Engineer: The target is a DRBM domain-containing protein from Candolleomyces aberdarensis, possibly just one domain of it: MADAAGSCQRFNNAAQKVYKGSRLPKVIAWETNDVKVNLWTAEARLLLTNGDVEQKFPQKSADSKQEAKDLAASLGYQWLRKEFPGLVN

The starting binder is a 124-residue nanobody: QVKLEESGGGLVQAGGSLRLSCAASERSLIKYDWAWFRQAPGAEREFVAVISWFFNAPYYADSVKGRFTISRDNAKVTVYLQMNNLKREDTAVYFCAVGRGVPLNERPSRYDYWGQGTQVTVSS

Folding the sequences together gives this model.
Amino acid sequence: MADAAGSCQRFNNAAQKVYKGSRLPKVIAWETNDVKVNLWTAEARLLLTNGDVEQKFPQKSADSKQEAKDLAASLGYQWLRKEFPGLVN
Amino acid sequence: QVKLEESGGGLVQAGGSLRLSCAASERSLIKYDWAWFRQAPGAEREFVAVISWFFNAPYYADSVKGRFTISRDNAKVTVYLQMNNLKREDTAVYFCAVGRGVPLNERPSRYDYWGQGTQVTVSS
């Protein structure tokens, strides 16, 4: 909850700082086909300016769309922090 | 000089299994992303699977998900591709690739080192 909350914003902000518009952050989500309860799966991405996918980050699932998106975005954010430590806090 | 050596290719009947190996000459490649690509005659290189160093997690092309498993042995500096339930459309030359590109990347241009390829042929 608190550890993932706001990660979509952090991912977006970090990508903007690192790439300055040459790569666009996006987090997609969809309902997961499962015989159990409805789950949401999400995946963070970096896109080229023409919309093509440059990179994907690992998928995450959760009971709500926003939680799944924040979990997925946190992985993209963690990678950006690791790769660009002078730019991303 | 960095070298990647693939092995394990061959002829197999549809429904069968093969395990490919890719061994690196330098231990410094442990902290890299390791991928398999394949190329059928007359086609472009197609992404198959990657295992990310940073995430320690695999990622697969949709066409092989559930049938192929990528794994690695850091002690041997070797990555494996276990291929189960093989189909005729899996016939291709399989290439090992290593790069410090963006994790889970499907683009061949993001990989710095390439093996020579190993032939996999799936017969009816």

Where do they meet?

Analyst: At a target strand and a neighbouring helix. All structures and binding outcomes here are computed predictions, not laboratory measurements. Numbering runs sequentially along each chain, without an antibody scheme.

In the binder's CDR2 loop, Phe54 and Phe55 cover the helix and the adjoining surface, while Tyr59 hydrogen-bonds to target Lys56. CDR3 follows the strand from Val102 to Asn105. Its Glu106 forms a salt bridge with target Lys56, and its Arg107 and Arg110 do the same with target Glu54. This design is our initial reference, and any mutant that beats the reference replaces it.

Engineer: Would F54H make the binder better?

Analyst: Probably not; it looks far worse. Phe54 rests against Gln78, Trp79 and Lys82 on the target helix, and with histidine no reliable binding pose emerges. The smaller, more polar ring may be a poor cover for the tryptophan and the carbon stretches of its neighbours.

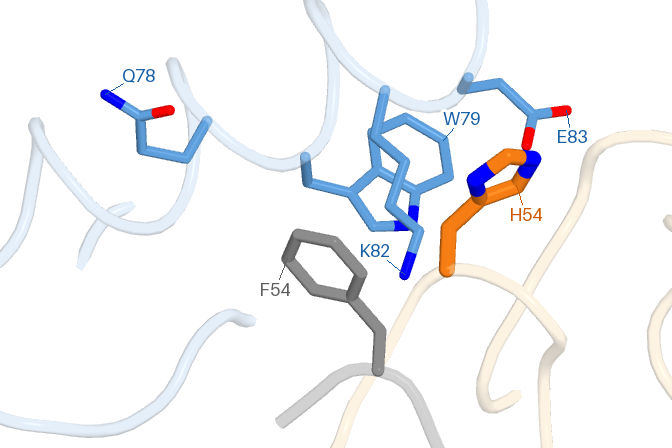
F54H beside target Gln78, Trp79, Lys82 and Glu83, with the old side chain gray, the new one orange and target residues blue. Only one of the repeated predictions is pictured each time, with dashes for its possible hydrogen bonds; the text follows the consensus of the predictions, so the two can differ.

Engineer: Is the effect of R110Y on affinity positive, negative, or null?

Analyst: Negative, by prediction. Arg110 pairs with target Glu54, though it also lies near the similarly charged target Arg23. Tyrosine removes the charge behind both attraction and repulsion, but the mutant's placement is too uncertain to show what hurts.

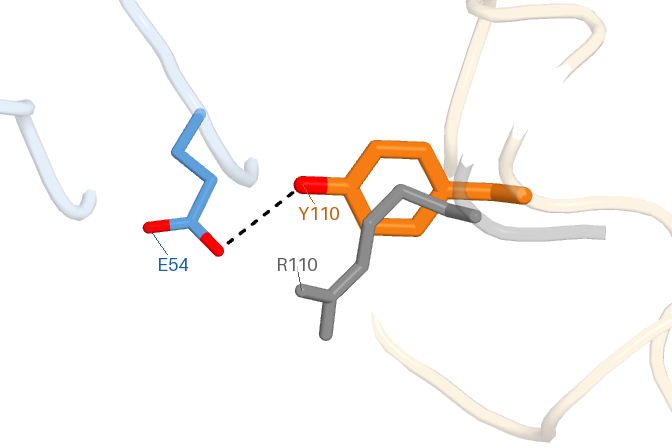
R110Y with target Glu54.

Engineer: Does F55R compromise recognition of the target?

Analyst: Yes, predicted recognition is severely compromised. Phe55 lies on a nonpolar patch made of target Phe57, Pro58 and Leu75. The arginine mutant finds no convincing fit, plausibly because that patch offers its charge no partner.

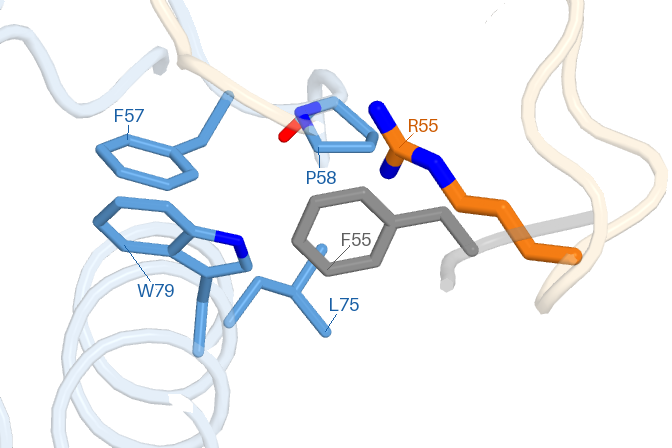
F55R laid onto the earlier design's pose, with target Phe57, Pro58, Leu75 and Trp79.

Engineer: Would N105D improve the binder?

Analyst: Probably not; it looks worse. Asn105 hydrogen-bonds to the backbone of target Glu54. The mutant complex is uncertain, but aspartate lacks the amide's hydrogen-bond donor and would bring negative charge close to a glutamate, and either could matter.

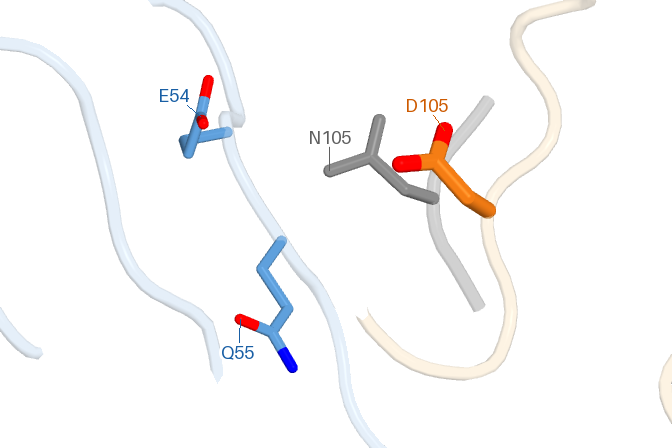
N105D with target Glu54 and Gln55.

Engineer: Is F54Y positive, negative, or null for affinity?

Analyst: The predicted effect is negative. Tyrosine keeps the ring that meets target Gln78, Trp79 and Lys82, yet the binder cannot be placed with confidence. Together with histidine, this suggests that the helix face disfavors a more polar ring.

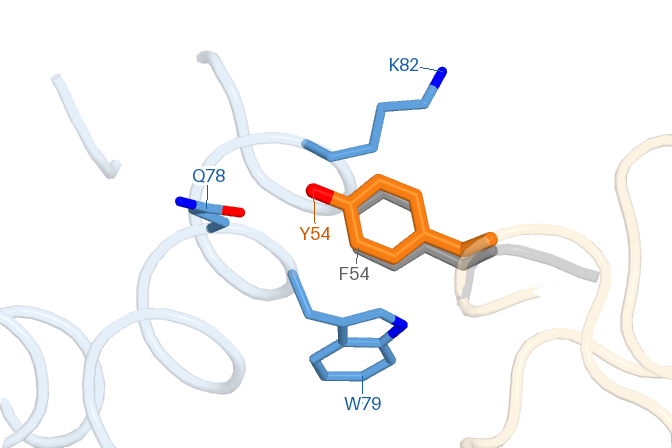
F54Y with target Gln78, Trp79 and Lys82.

Engineer: Does R107Y compromise recognition?

Analyst: Yes, recognition is expected to suffer. Arg107 makes a salt bridge to target Glu54, which neutral tyrosine cannot reproduce. That loss is a likely cause, though there is no dependable mutant pose to confirm it.

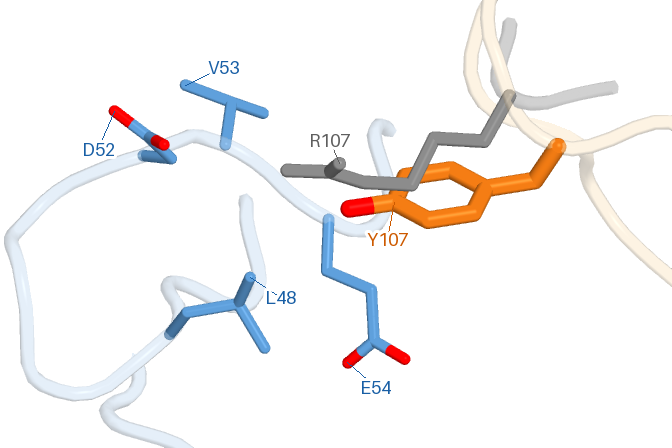
R107Y with target Leu48, Asp52, Val53 and Glu54.

Engineer: Would V102I make a better binder?

Analyst: Probably not; it comes out worse. Val102 sits against target Gln55, and adding a carbon leaves the binding arrangement unclear. Crowding is possible, but the contacts do not explain the result.

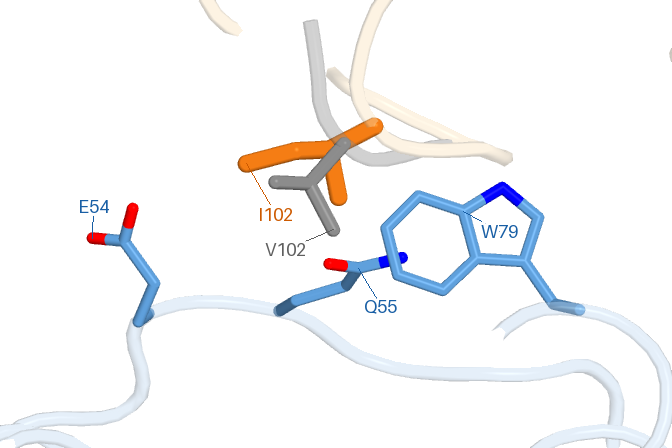
V102I with target Glu54, Gln55 and Trp79.

Engineer: Does P103S raise affinity, lower it, or leave it alone?

Analyst: Predicted affinity is about the same, so the reference stays. Like proline, serine touches target Gln55 and Trp79, although its backbone no longer hydrogen-bonds to Gln55, and binder Val102 loses contact with that residue too. Those lost interactions seem dispensable.

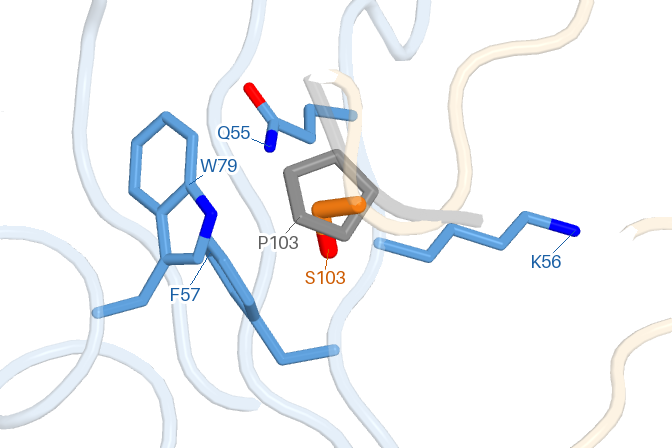
P103S with target Gln55, Lys56, Phe57 and Trp79.

Engineer: Does L104Y compromise recognition of the target?

Analyst: No, predicted recognition improves greatly, and this becomes the reference. Tyrosine keeps leucine's contacts with target Lys56, Phe57 and Pro58 and adds a backbone-to-backbone hydrogen bond with Lys56. Binder Asn105 gains a hydrogen bond to target Glu54, while target Gln55 loses its contact with binder Val102 and its bond to the Pro103 backbone. Since the bond to Lys56 uses the main chain, the broader ring may help by seating the loop against the strand.

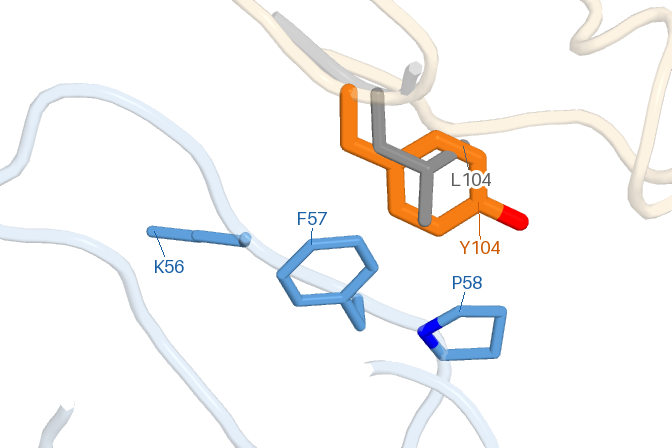
L104Y with target Lys56, Phe57 and Pro58.

Engineer: With L104Y carried forward, would G101A make the binder better?

Analyst: Probably not; it looks worse. Gly101 only grazes target Gln55, Trp79 and Glu83, and alanine grazes just the latter two. Binder Glu106 gains a salt bridge to target Lys56, but binder Phe55 and Pro103 lose their packing on target Trp79 and Gln55, respectively, and the newly gained Asn105 bond goes. The loop may need glycine's small size or flexibility.

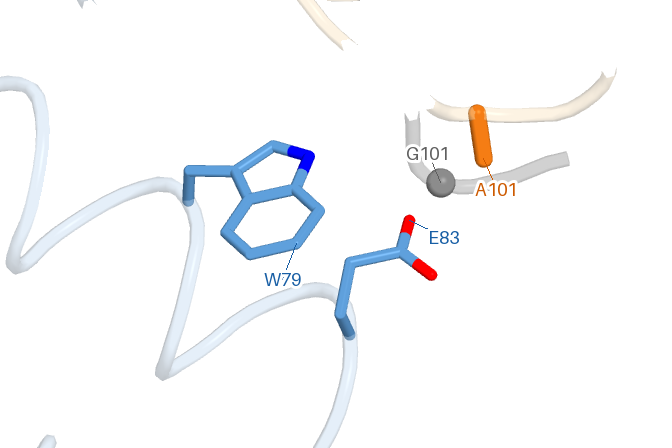
G101A with target Trp79 and Glu83.

Engineer: On this reference, is the effect of F54Y positive, negative, or null?

Analyst: Strongly negative in the prediction. Tyrosine stays against target Trp79 and Lys82 but loses Gln78, and a salt bridge gained between binder Glu106 and target Lys56 does not compensate. The hydroxyl appears unwelcome in both backgrounds.

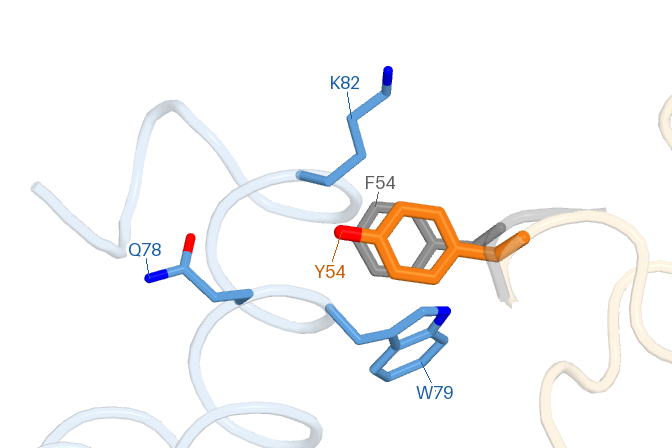
F54Y with target Gln78, Trp79 and Lys82.

Engineer: Does F55W impair recognition?

Analyst: Yes, modelled recognition falls sharply. In this reference Phe55 nestles among target Phe57, Pro58, Leu75 and Trp79, whereas tryptophan yields no trustworthy pose. Its larger ring system may not fit, so aromatic character alone seems insufficient.

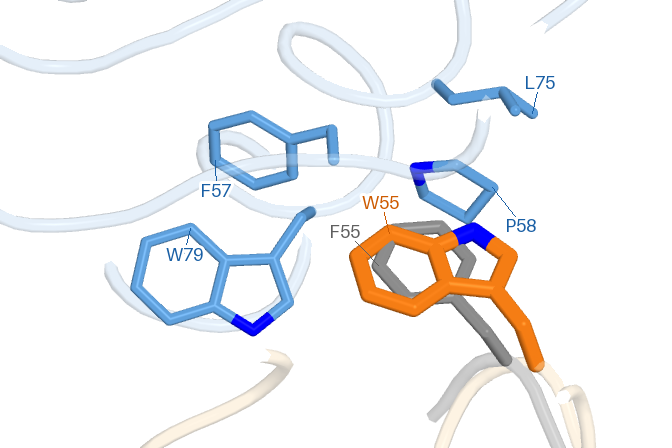
F55W with target Phe57, Pro58, Leu75 and Trp79.

Engineer: Would R110N improve the binder?

Analyst: Probably not; it looks far worse. Arg110 still pairs with target Glu54 near target Arg23, and with short, neutral asparagine the complex becomes uncertain. Losing the salt bridge may contribute in this background, but the trial cannot separate that from a problem with asparagine itself.

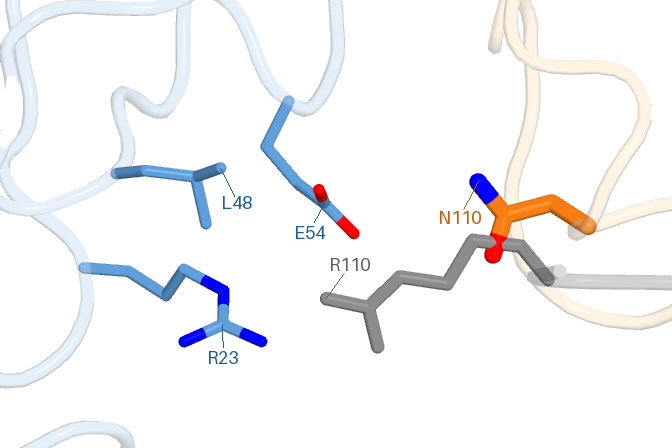
R110N with target Arg23, Leu48 and Glu54.

Engineer: Is the effect of P103V on affinity positive, negative, or null?

Analyst: Strongly positive, as computed, making this the reference. Proline contacts target Gln55 and Trp79, whereas valine contacts Phe57 and Trp79. The backbone of binder Gly101 now bonds to target Gln55, binder Asn105 trades a bond to target Glu54 for one to the target's Val53 backbone, and binder Glu106 pairs with target Lys56. A branched nonpolar side chain probably suits those aromatic rings, and removing proline's constraint may let the loop settle.

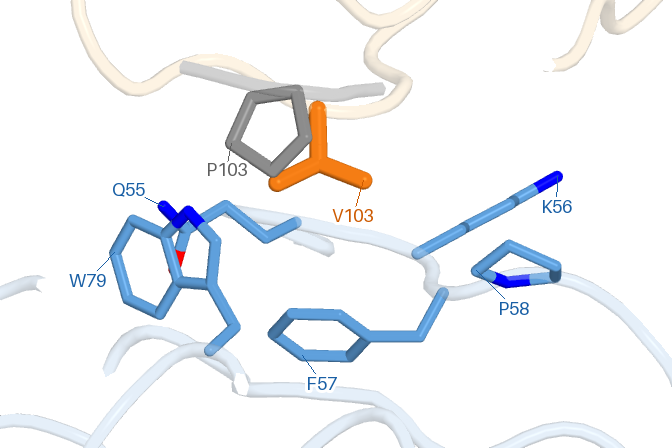
P103V with target Gln55, Lys56, Phe57, Pro58 and Trp79.

Engineer: With P103V and L104Y in the reference, does Y104G compromise recognition?

Analyst: Yes, predicted recognition is badly compromised. Tyr104 lies across target Lys56, Phe57 and Pro58 and bonds to the Lys56 backbone. Glycine could make that bond in principle, yet it gives no reliable pose, which suggests that side-chain packing holds the main chain in position.

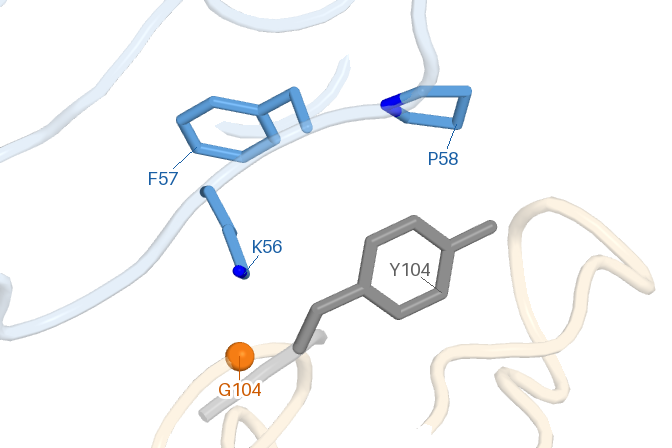
Y104G with target Lys56, Phe57 and Pro58.

Engineer: Would N105D make this reference better?

Analyst: Probably not; it looks far worse. Asn105 bonds to the backbones of target Val53 and Glu54, while aspartate hardly reaches Glu54. Binder Arg107 picks up a bond to the Glu54 backbone, but binder Tyr104 loses its own to target Lys56. As in the earlier trial, the missing donor or the added charge is probably responsible.

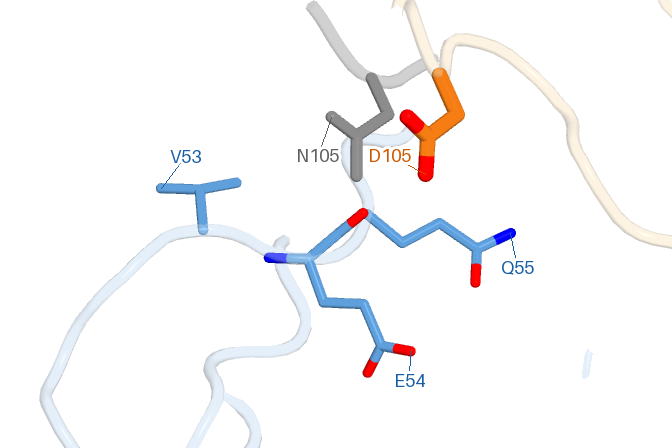
N105D with target Val53, Glu54 and Gln55.

Engineer: Is N105W positive, negative, or null for affinity?

Analyst: The predicted effect is very negative. Asparagine's bonds to the target's Val53 and Glu54 backbones give way to a poorly defined complex. Tryptophan can donate a hydrogen bond, but is probably too bulky to stand in for a compact amide.

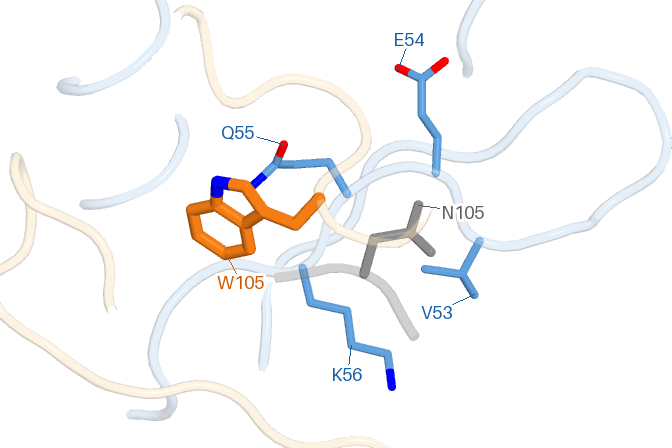
N105W with target Val53, Glu54, Gln55 and Lys56.

Engineer: Does R110S compromise recognition of the target?

Analyst: No, predicted recognition is essentially unaffected, and the reference stays. The salt bridge with target Glu54 shrinks to a glancing contact. Binder Tyr59 and Arg107 gain packing against target Lys56 and Glu54, respectively, while hydrogen bonds vanish from binder Gly101 to target Gln55 and from binder Asn105 and Arg107 to target Val53. The bridge therefore seems optional here. Tyrosine and asparagine fare poorly on earlier references, so either side chain or background could account for the difference.

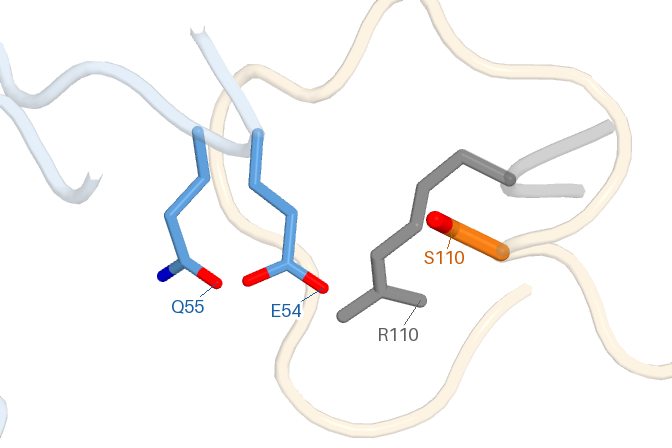
R110S with target Glu54 and Gln55.

Engineer: Would V103N make the binder better?

Analyst: Probably not; it looks far worse. Asparagine keeps valine's contact with target Phe57 and adds a hydrogen bond to target Gln55, but loses Trp79. Binder Asn105 and Arg107 also let go of the target's Val53 backbone. Proline, serine and valine all reach Trp79, so that contact may be worth more than the added bond.

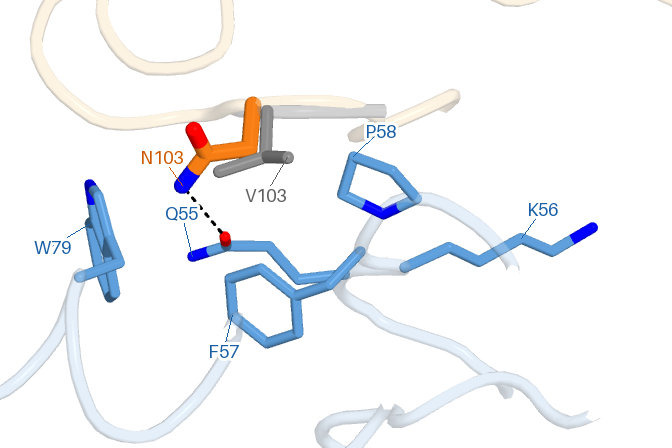
V103N with target Gln55, Lys56, Phe57, Pro58 and Trp79.

Engineer: Which design is best overall?

Analyst: The one carrying P103V and L104Y. It is predicted to be far better than the start, with a confidently modelled interface: QVKLEESGGGLVQAGGSLRLSCAASERSLIKYDWAWFRQAPGAEREFVAVISWFFNAPYYADSVKGRFTISRDNAKVTVYLQMNNLKREDTAVYFCAVGRGVVYNERPSRYDYWGQGTQVTVSS

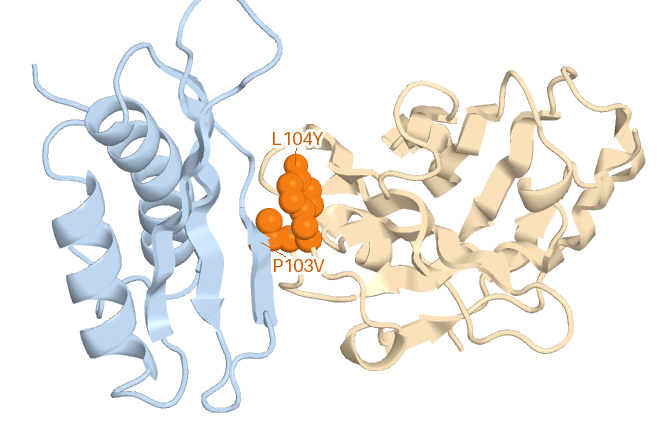
The whole final complex, with the target pale blue, the binder pale orange and the side chains changed by P103V and L104Y as orange spheres.

Engineer: What does this target want from a binder?

Analyst: The predictions favor closely fitted nonpolar packing beside hydrogen bonds to the target strand. In CDR2, that means phenylalanine at 54 against the helix and at 55 among target Phe57, Pro58, Leu75 and Trp79. In CDR3, they favor valine at 103 against target Phe57 and Trp79, tyrosine at 104 along the strand, and asparagine's compact amide at 105 for the target's Val53 and Glu54 backbones. Binder Glu106 and Arg107 complement the charges of target Lys56 and Glu54, while position 110 accepts arginine or serine in the best design.

They disfavor more polar rings at 54, positive charge or extra bulk at 55, asparagine at 103, glycine at 104, and an acidic or bulky residue at 105. On the earlier references, they also argue against enlarging Gly101 or Val102, tyrosine at 107, and tyrosine or asparagine at 110.